# Substitutions in an antibody Fv against pli1

The target is the E3 SUMO-protein ligase pli1 of Schizosaccharomyces pombe: YSRPFAPVVHSRIRFRKSPFYDILEQFNAPFVVPACVGTRNTISFSFHVTPPALSKLLNDPKQYRVYLFSTPSETIGFGNCLMEFPTPQMELRINNQVAHANYRRLKGKPGTTNPADITDLVSKYAGPPGNNVVIYYMNSTKSYSVVVCFVKVY

The starting Fv, numbered sequentially along each chain: VH: EVQLVESGGGLVQPGGSLRLSCAASGFTFSRRYIHWVRQAPGKGLEWVAYITPYTGMTRYADSVKGRFTISADTSKNTAYLQMNSLRAEDTAVYYCARWSYNAFDIWGQGTLVTVSS VL: DIQMTQSPSSLSASVGDRVTITCRASQDIMNYVAWYQQKPGKAPKLLIYQASSLQSGVPSRFSGSRSGTDFTLTISSLQPEDFATYYCQQYDSLPYTFGQGTKVEIK

Predicted structure:
């Protein structure tokens, strides 16, 4: 008797558990934000909200959220990844609207940064059926992997 | 007035291919999730796949992954289900259905696919 | 995958009877359940969504309820047009899964 596997075919990043939320689904394959020293860079990618996630976002928006996570790319294979943005010198846009997040919480201390809550910027209804992420940044000394996840908050 | 109409069903041999169509009218096709759900004769309902017509993003049930491809043409308000490497267990009435964010609120009348030698 | 175990598989009832149909989910799915009616040769028709919300145009004799992972469809006074097969469906996660159906027949 074998156990079938039906995973979504993304390399899943395993973040350190939080008492404040559970990660239920990762919407995109980890997107690499390359190191960028002394210059500005712009990168973009898209993600799609699945039908069950959208049902929950519409019906229970206080409990279900969409978070953008980032962690150094070099760490994603080890599990227990810590939330860390590439640089405080960045701007995140979701569907061409600026997301408001704290990028520089406790400089130099990994794991002290909250993921960005982008729920109110995610297309839920009659807007564009996909969601576009644009990151403007400079002075990131490492490459970062970025994922958008569906979460349940407590 | 809000309507989905399936077509393209028929008799096909095992290993064969068939393409189903789902023509939509009376709503903004590009802004909805469109699903395929099938029902084997005398059996229950089984979810098959969905597409977001505007972006072309898709998911499939494991039973059809790699064999079936769902696509959409927003200029024709039509979704398609390309079925390859058909097997006897794929015999069913195939419905397309619109997801209303809380349920399948609009269904087509279905098209029968029979896979038999 | 979430399994929806529906019971009974069939029942016989008279016009005017109170009918209840039960689905049990294999895990907690909150209230993400829909109920459908299907008549022979026809597509399913939505009755109930979010466990207990009545779809527009559906008669008030239909109701849905939830107790934990147990979900119930009730027809308070069966009418001749209610003889059909009924399915529950979970939409907590993909793949969406359905109960095996309950056929309601004339006694």
């Amino acid at each position: 008797y074998s156990r079938p596997f039906a995973p979504v075919v993304h390399s899943r990043i395993r973040f350190r558990k939080s008492p404040f939320y559970d990660i239920l689904e990762q919407f995109n394959a980890p997107f690499v934000v390359p190191a960028c020293v002394g210059t500005r860079n712009t990168i973009s990618f898209s993600f799609h909200v699945t039908p069950p996630a959208l049902s929950k976002l519409l019906n229970d928006p206080k409990q279900y959220r969409v978070y953008l996570f980032s962690t150094p790319s070099e760490t994603i294979g080890f599990g227990n990844c810590l939330m860390e943005f590439p640089t405080p010198q960045m701007e995140l846009r979701i569907n061409n609207q600026v997301a408001h997040a704290n990028y520089r919480r406790l400089k130099g201390k990994p794991g002290t940064t909250n993921p960005a809550d982008i729920t109110d910027l995610v297309s839920k209804y009659a807007g564009p059926p996909g969601n576009n992420v644009v990151i403007y940044y400079m002075n990131s000394t490492k490459s970062y992997s970025v994922v958008v996840c569906f979460v349940k908050v407590y | 007035e809000v309507q989905l109409v399936e077509s393209g069903g028929g008799l096909v041999q095992p290993g064969g291919s068939l393409r189903l169509s789902c023509a939509a009218s009376g709503f903004t096709f590009s802004r909805r999730y469109i699903h395929w759900v099938r029902q084997a004769p005398g059996k229950g309902l089984e979810w098959v796949a969905y597409i977001t017509p505007y972006t072309g993003m898709t998911r499939y049930a494991d039973s059809v992954k790699g064999r079936f491809t769902i696509s959409a043409d927003t200029s024709k308000n039509t979704a398609y289900l390309q079925m390859n490497s058909l097997r006897a267990e794929d015999t069913a009435v195939y419905y397309c259905a619109r997801w209303s964010y809380n349920a399948f609120d609009i269904w087509g009348q279905g098209t029968l696919v029979t896979v038999s030698s | 995958d979430i399994q929806m175990t529906q019971s009974p598989s069939s029942l016989s009832a008279s016009v005017g009877d109170r009918v209840t149909i039960t689905c049990r989910a294999s895990q907690d799915i909150m209230n993400y359940v829909a109920w459908y009616q299907q008549k022979p040769g026809k597509a399913p028709k939505l009755l109930i969504y979010q466990a207990s919300s009545l779809q527009s145009g559906v008669p008030s004799r239909f109701s849905g309820s939830r107790s934990g992972t147990d979900f119930t469809l009730t027809i308070s006074s069966l009418q001749p047009e209610d003889f059909a097969t009924y399915y529950c469906q979970q939409y907590d996660s993909l793949p969406y899964t359905f109960g095996q159906g309950t056929k309601v027949e004339i006694k």

All structures and effects on binding described here are computed, and none has been tested experimentally.

## Design 1

We change VH histidine 35 to tryptophan in CDR-H1 and VH asparagine 102 to histidine in CDR-H3. VH His35 grazes target Pro51, while VH Asn102 hydrogen-bonds to target Asn59.

The pair leaves the predicted hold on pli1 far looser, with no reliable binding pose. Crowding or a lost hydrogen bond could be responsible. The starting Fv remains the working design.

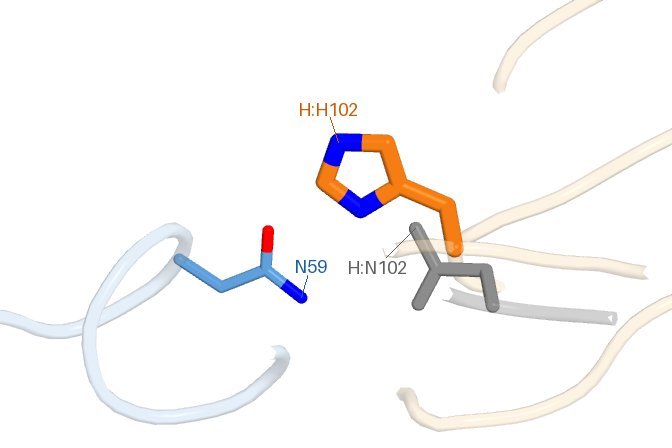
VH asparagine 102 to histidine beside target Asn59, with the old side chain gray, the new one orange and the target blue. These views use one predicted model apiece and draw its polar contacts as dashes; the text counts only contacts that most of the models share.

## Design 2

In CDR-L3, we change VL serine 93 to phenylalanine and VL tyrosine 96 to leucine. The serine brushes target Pro52, and the tyrosine rests against it.

The pair deserves a look because it is predicted to impair binding severely. The Fv cannot be placed with confidence. Aromatic rings pack well against proline, so losing the tyrosine may matter, but so may the added bulk at VL 93. We keep neither.

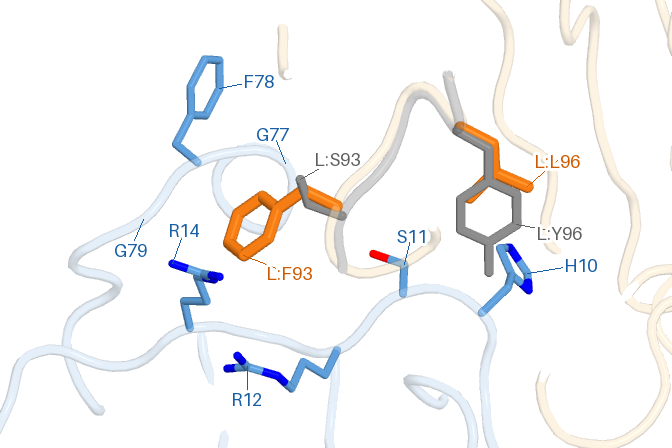
VL serine 93 to phenylalanine and tyrosine 96 to leucine, with the earlier Fv overlaid on the new pose and target residues including Arg12, Arg14 and Phe78.

## Design 3

We change VH methionine 57 to tyrosine in CDR-H2 and VL serine 93 to aspartate. The methionine lies against target His48, and the serine lightly touches target Pro52.

According to the model, the pair likely enhances binding slightly. Both new residues keep the same contacts. A ring may suit the flat histidine better than a flexible chain does, although neither substitution can take the credit alone. Both enter the working design.

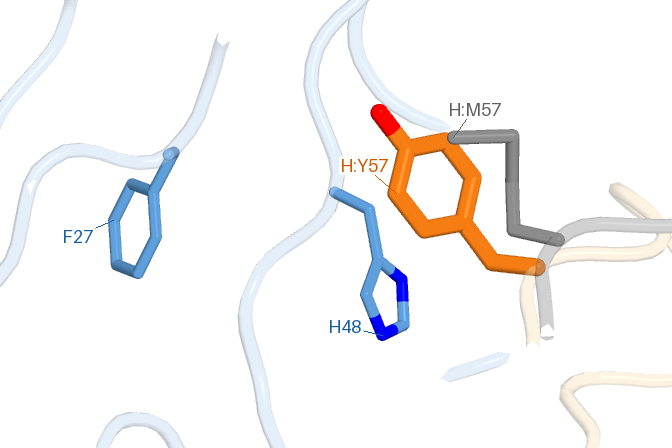
VH methionine 57 to tyrosine, with target Phe27 and His48.

## Design 4

In CDR-H3, we change VH tryptophan 99 to methionine. The tryptophan makes only glancing contact with Pro51 and Ser55 in a target helix.

After this substitution, predicted affinity is far lower, and no dependable pose emerges. Such light contacts do not explain the loss; perhaps the large ring supports the surrounding antibody loops. The tryptophan stays.

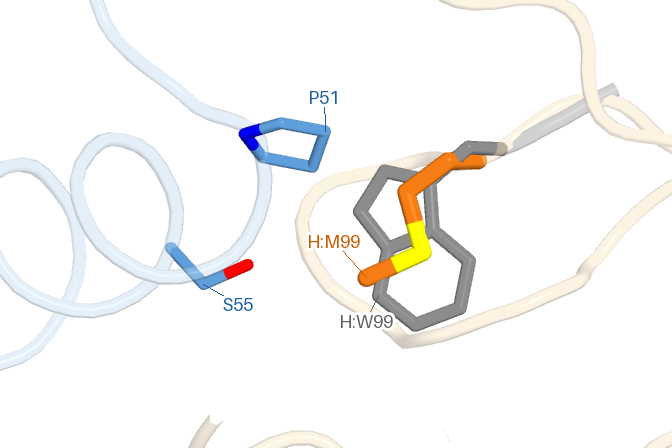
VH tryptophan 99 to methionine, with target Pro51 and Ser55.

## Design 5

In CDR-H1, we change VH arginine 32 to valine. The arginine just reaches Ala126 in a target loop.

The substitution leaves the modeled grip looser than the working design's. VH Val32 skims target Ala126 and Pro128. Elsewhere, VH His35 settles against target Pro51 and VH Thr55 hydrogen-bonds to target His48, but VH Tyr101 loses its packing against target Leu54. Valine branches close to the backbone and may shift how the loops sit. We discard it.

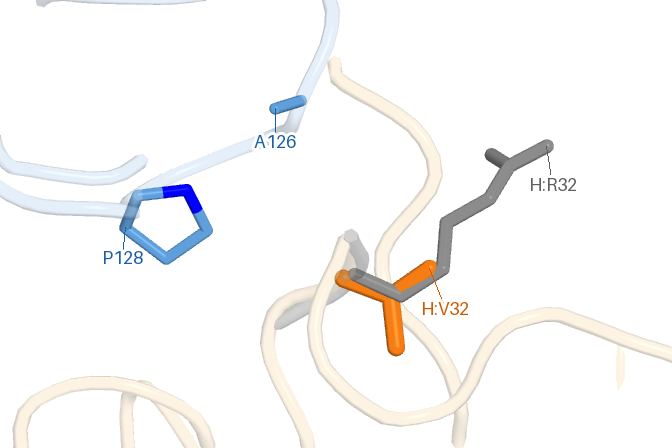
VH arginine 32 to valine, with target Ala126 and Pro128.

## Design 6

At the same position, where the arginine grazes target Ala126, we change VH arginine 32 to tyrosine.

This substitution merits attention because it greatly improves predicted binding. VH Tyr32 itself still only brushes target Ala126. However, VH Arg31 now packs against and hydrogen-bonds to target Tyr125, and VH Tyr54 reaches target Gly130. Valine also removes the charge, so the benefit more likely comes from the ring positioning its neighbors. This becomes the working design.

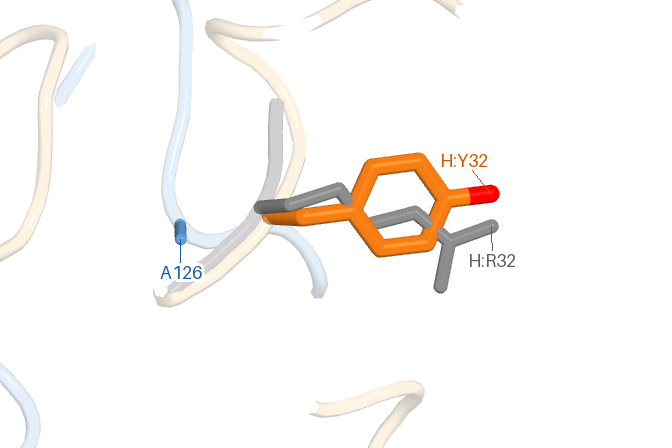
VH arginine 32 to tyrosine, with target Ala126.

## Design 7

We change VH tyrosine 57 to alanine, at the CDR-H2 position that leans on target His48.

The model suggests that this likely diminishes binding sharply, and it offers no trustworthy pose. Methionine and tyrosine both reach the histidine, whereas alanine is probably too short. We retain the tyrosine.

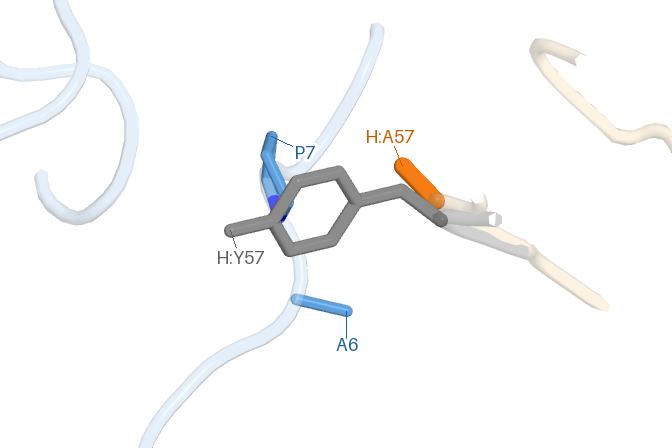
VH tyrosine 57 to alanine, with the earlier Fv overlaid on the new pose and target Ala6 and Pro7.

## Design 8

We change VH tryptophan 99 to tyrosine and, in CDR-L1, VL methionine 30 to valine. The tryptophan skims target Pro51 and Ser55, while the methionine rests on target Tyr64.

With both in place, computed affinity is lower. VH Tyr99 packs against target Pro51 and hydrogen-bonds to its backbone and to target Ser55, but VL Val30 scarcely reaches target Tyr64. VH Tyr54 and Tyr101 also lose packing against target Gly130 and Leu54, respectively. New hydrogen bonds replace bonds to water, so they may not repay the lost packing. Neither substitution is carried forward.

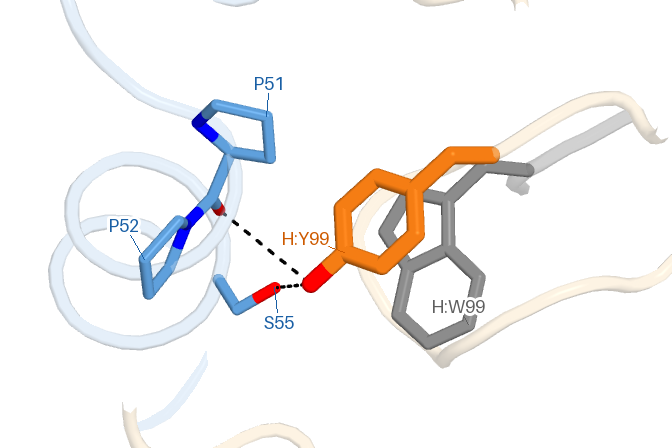
VH tryptophan 99 to tyrosine, with target Pro51, Pro52 and Ser55.

## Design 9

We change VL glutamine 50 to methionine in CDR-L2 and VL tyrosine 96 to valine. The old residues sit against target Asn59 and Pro52, respectively.

The pair leaves the predicted hold weaker than the working design's. VL Met50 keeps its contact, but VL Val96 hardly meets the proline, and VH Arg31 shifts from target Tyr125 to Ala126 and Gly127. As in design 2, losing the ring at VL 96 is a plausible cause, though neither design isolates it. The working design stands.

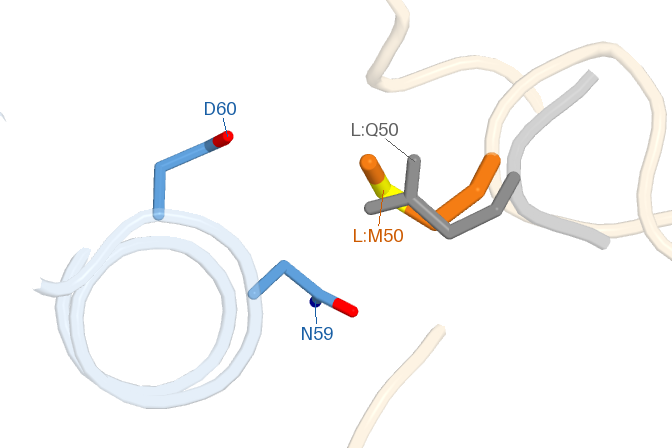
VL glutamine 50 to methionine, with target Asn59 and Asp60.

## Design 10

In CDR-H1, we change VH tyrosine 33 to serine. The tyrosine hydrogen-bonds to the backbone of target Val49 and nestles against target Pro51, Leu54 and Ala126.

The substitution is instructive because it is expected to impair binding greatly. No convincing pose is found. Serine keeps a hydroxyl but probably can neither reach that backbone nor fill the space between the target's helix and loop. The tyrosine remains.

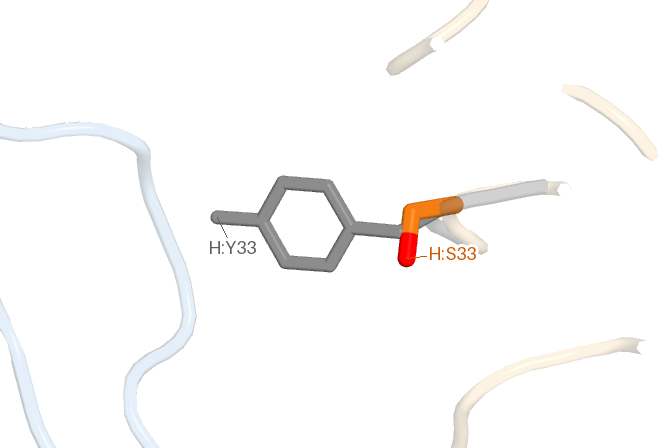
VH tyrosine 33 to serine, with the earlier Fv overlaid on the new pose and no target residue near enough to draw.

## Design 11

In CDR-H2, we change VH tyrosine 50 to tryptophan. The tyrosine hydrogen-bonds to target His48 and lies against target Pro51.

Going by the model, this likely weakens binding drastically, and the pose becomes uncertain. Tryptophan is aromatic too, but it lacks the hydroxyl and may be too wide here. We set it aside.

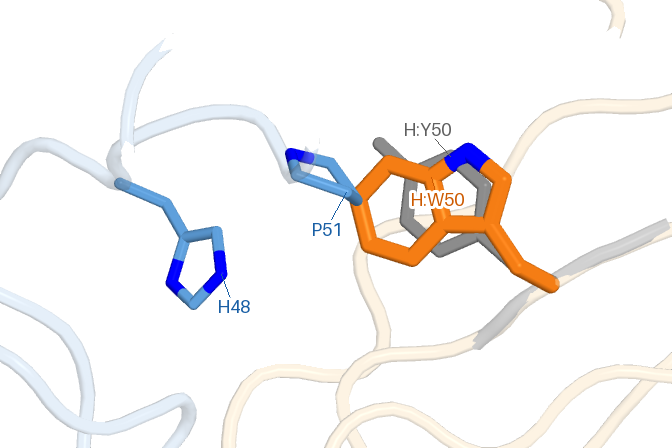
VH tyrosine 50 to tryptophan, with the earlier Fv overlaid on the new pose and target His48 and Pro51.

## Design 12

We change VL methionine 30 to asparagine and VL glutamine 50 to lysine. The old residues pack against target Tyr64 and Asn59, respectively.

After these substitutions, predicted affinity is slightly higher. VL Asn30 brushes target Gln63 and Tyr64, VL Lys50 stays against target Asn59, and VL Tyr32 loses its packing against target Ser55. These contacts do not explain the gain. The lysine's charge might complement nearby target Asp60, although no salt bridge appears. Both join the working design.

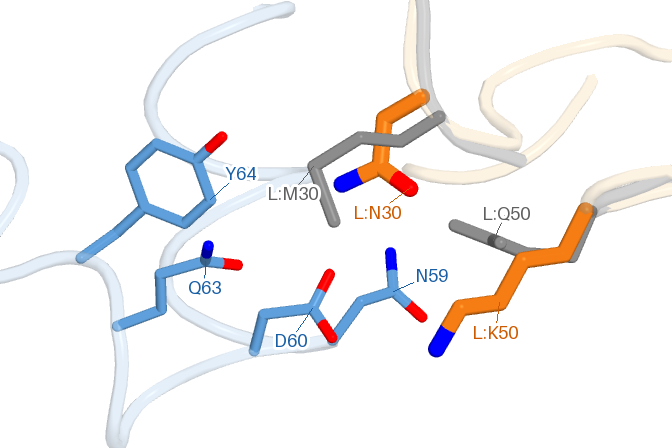
VL methionine 30 to asparagine and glutamine 50 to lysine, with target Asn59, Asp60, Gln63 and Tyr64.

## Design 13

In CDR-L3, we change VL aspartate 92 to tyrosine. The aspartate forms a salt bridge and a backbone hydrogen bond with target Lys56.

This leaves the modeled hold about as it was. VL Tyr92 keeps the backbone bond and lies along the lysine, so packing may compensate for the lost charge pairing. Contacts elsewhere are both gained and lost. We keep the aspartate.

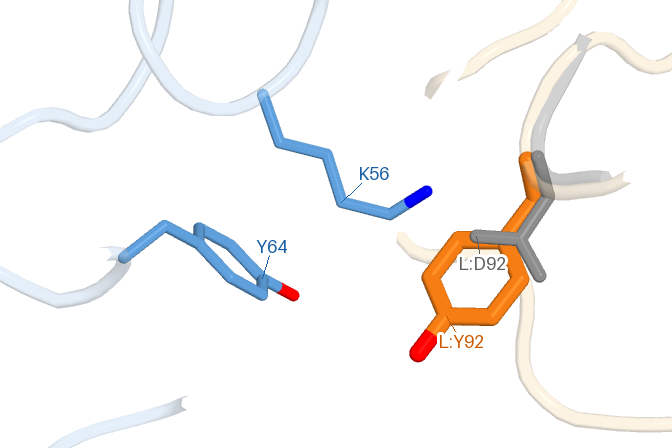
VL aspartate 92 to tyrosine, with target Lys56 and Tyr64.

## Design 14

We change VH serine 30 to histidine in CDR-H1 and VH tyrosine 54 to serine in CDR-H2. VH Ser30 shares a backbone hydrogen bond with target Gly127, and VH Tyr54 covers the target loop from Gly127 to Gly130.

The pair is worth examining because it impairs predicted binding. VH His30 only grazes target Pro128, while VH Ser54 hydrogen-bonds to that proline's backbone. A broad ring probably suits this glycine- and proline-rich surface better, though the bond lost at VH 30 may also count. We adopt neither.

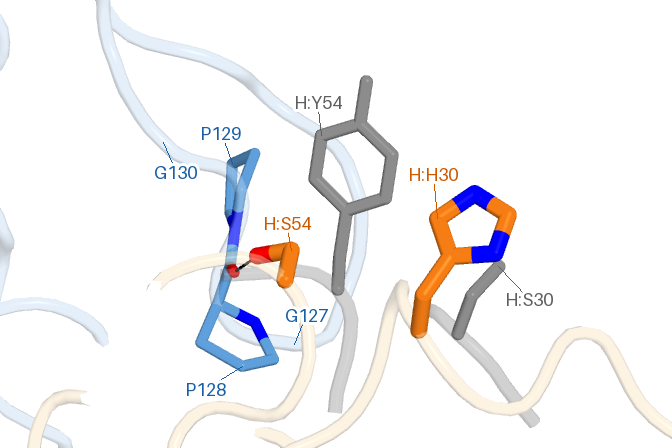
VH serine 30 to histidine and tyrosine 54 to serine, with target Gly127, Pro128, Pro129 and Gly130.

## What pli1 wants from a binder

Design 12 is the best overall, with a confidently modeled interface and far better predicted binding than the start. It carries VH Tyr32 and Tyr57 together with VL Asn30, Lys50 and Asp93.

Its sequence: VH: EVQLVESGGGLVQPGGSLRLSCAASGFTFSRYYIHWVRQAPGKGLEWVAYITPYTGYTRYADSVKGRFTISADTSKNTAYLQMNSLRAEDTAVYYCARWSYNAFDIWGQGTLVTVSS VL: DIQMTQSPSSLSASVGDRVTITCRASQDINNYVAWYQQKPGKAPKLLIYKASSLQSGVPSRFSGSRSGTDFTLTISSLQPEDFATYYCQQYDDLPYTFGQGTKVEIK

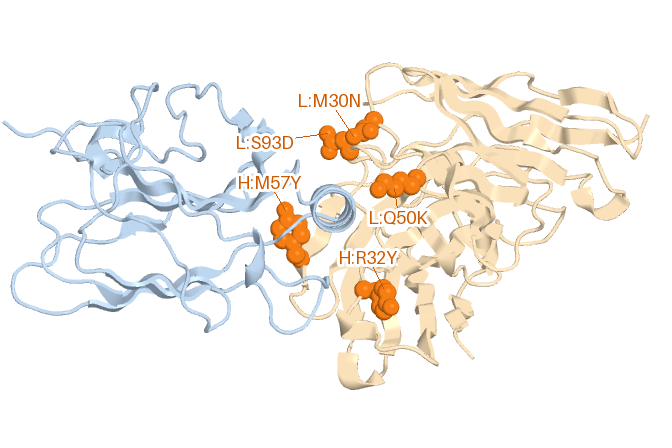
The final complex, with pli1 pale blue, the Fv pale orange and the side chains that differ from the start as orange spheres.

The predictions favor aromatic side chains around target His48, Pro51 and Pro52: tyrosines at VH 33, 50 and 57, tryptophan at VH 99, and probably tyrosine at VL 96. Along the target loop from Tyr125 to Gly130, they favor tyrosine at VH 32 and probably VH 54, accompanied by backbone hydrogen bonds from VH Ser30 and Arg31.

Polar partners serve the rest of the modeled site. The backbone of VH Tyr101 bonds to target Ser55, VH Asn102 to target Asn59, and VL Tyr32 to target Asp60. Target Lys56 accepts either aspartate or tyrosine at VL 92.

The predictions argue against shrinking VH 33, 57 or 99, placing tryptophan at VH 50, or placing valine at VH 32. They also caution against treating a light contact as unimportant: VH 32 and 99 scarcely touch pli1, yet both strongly affect expected binding.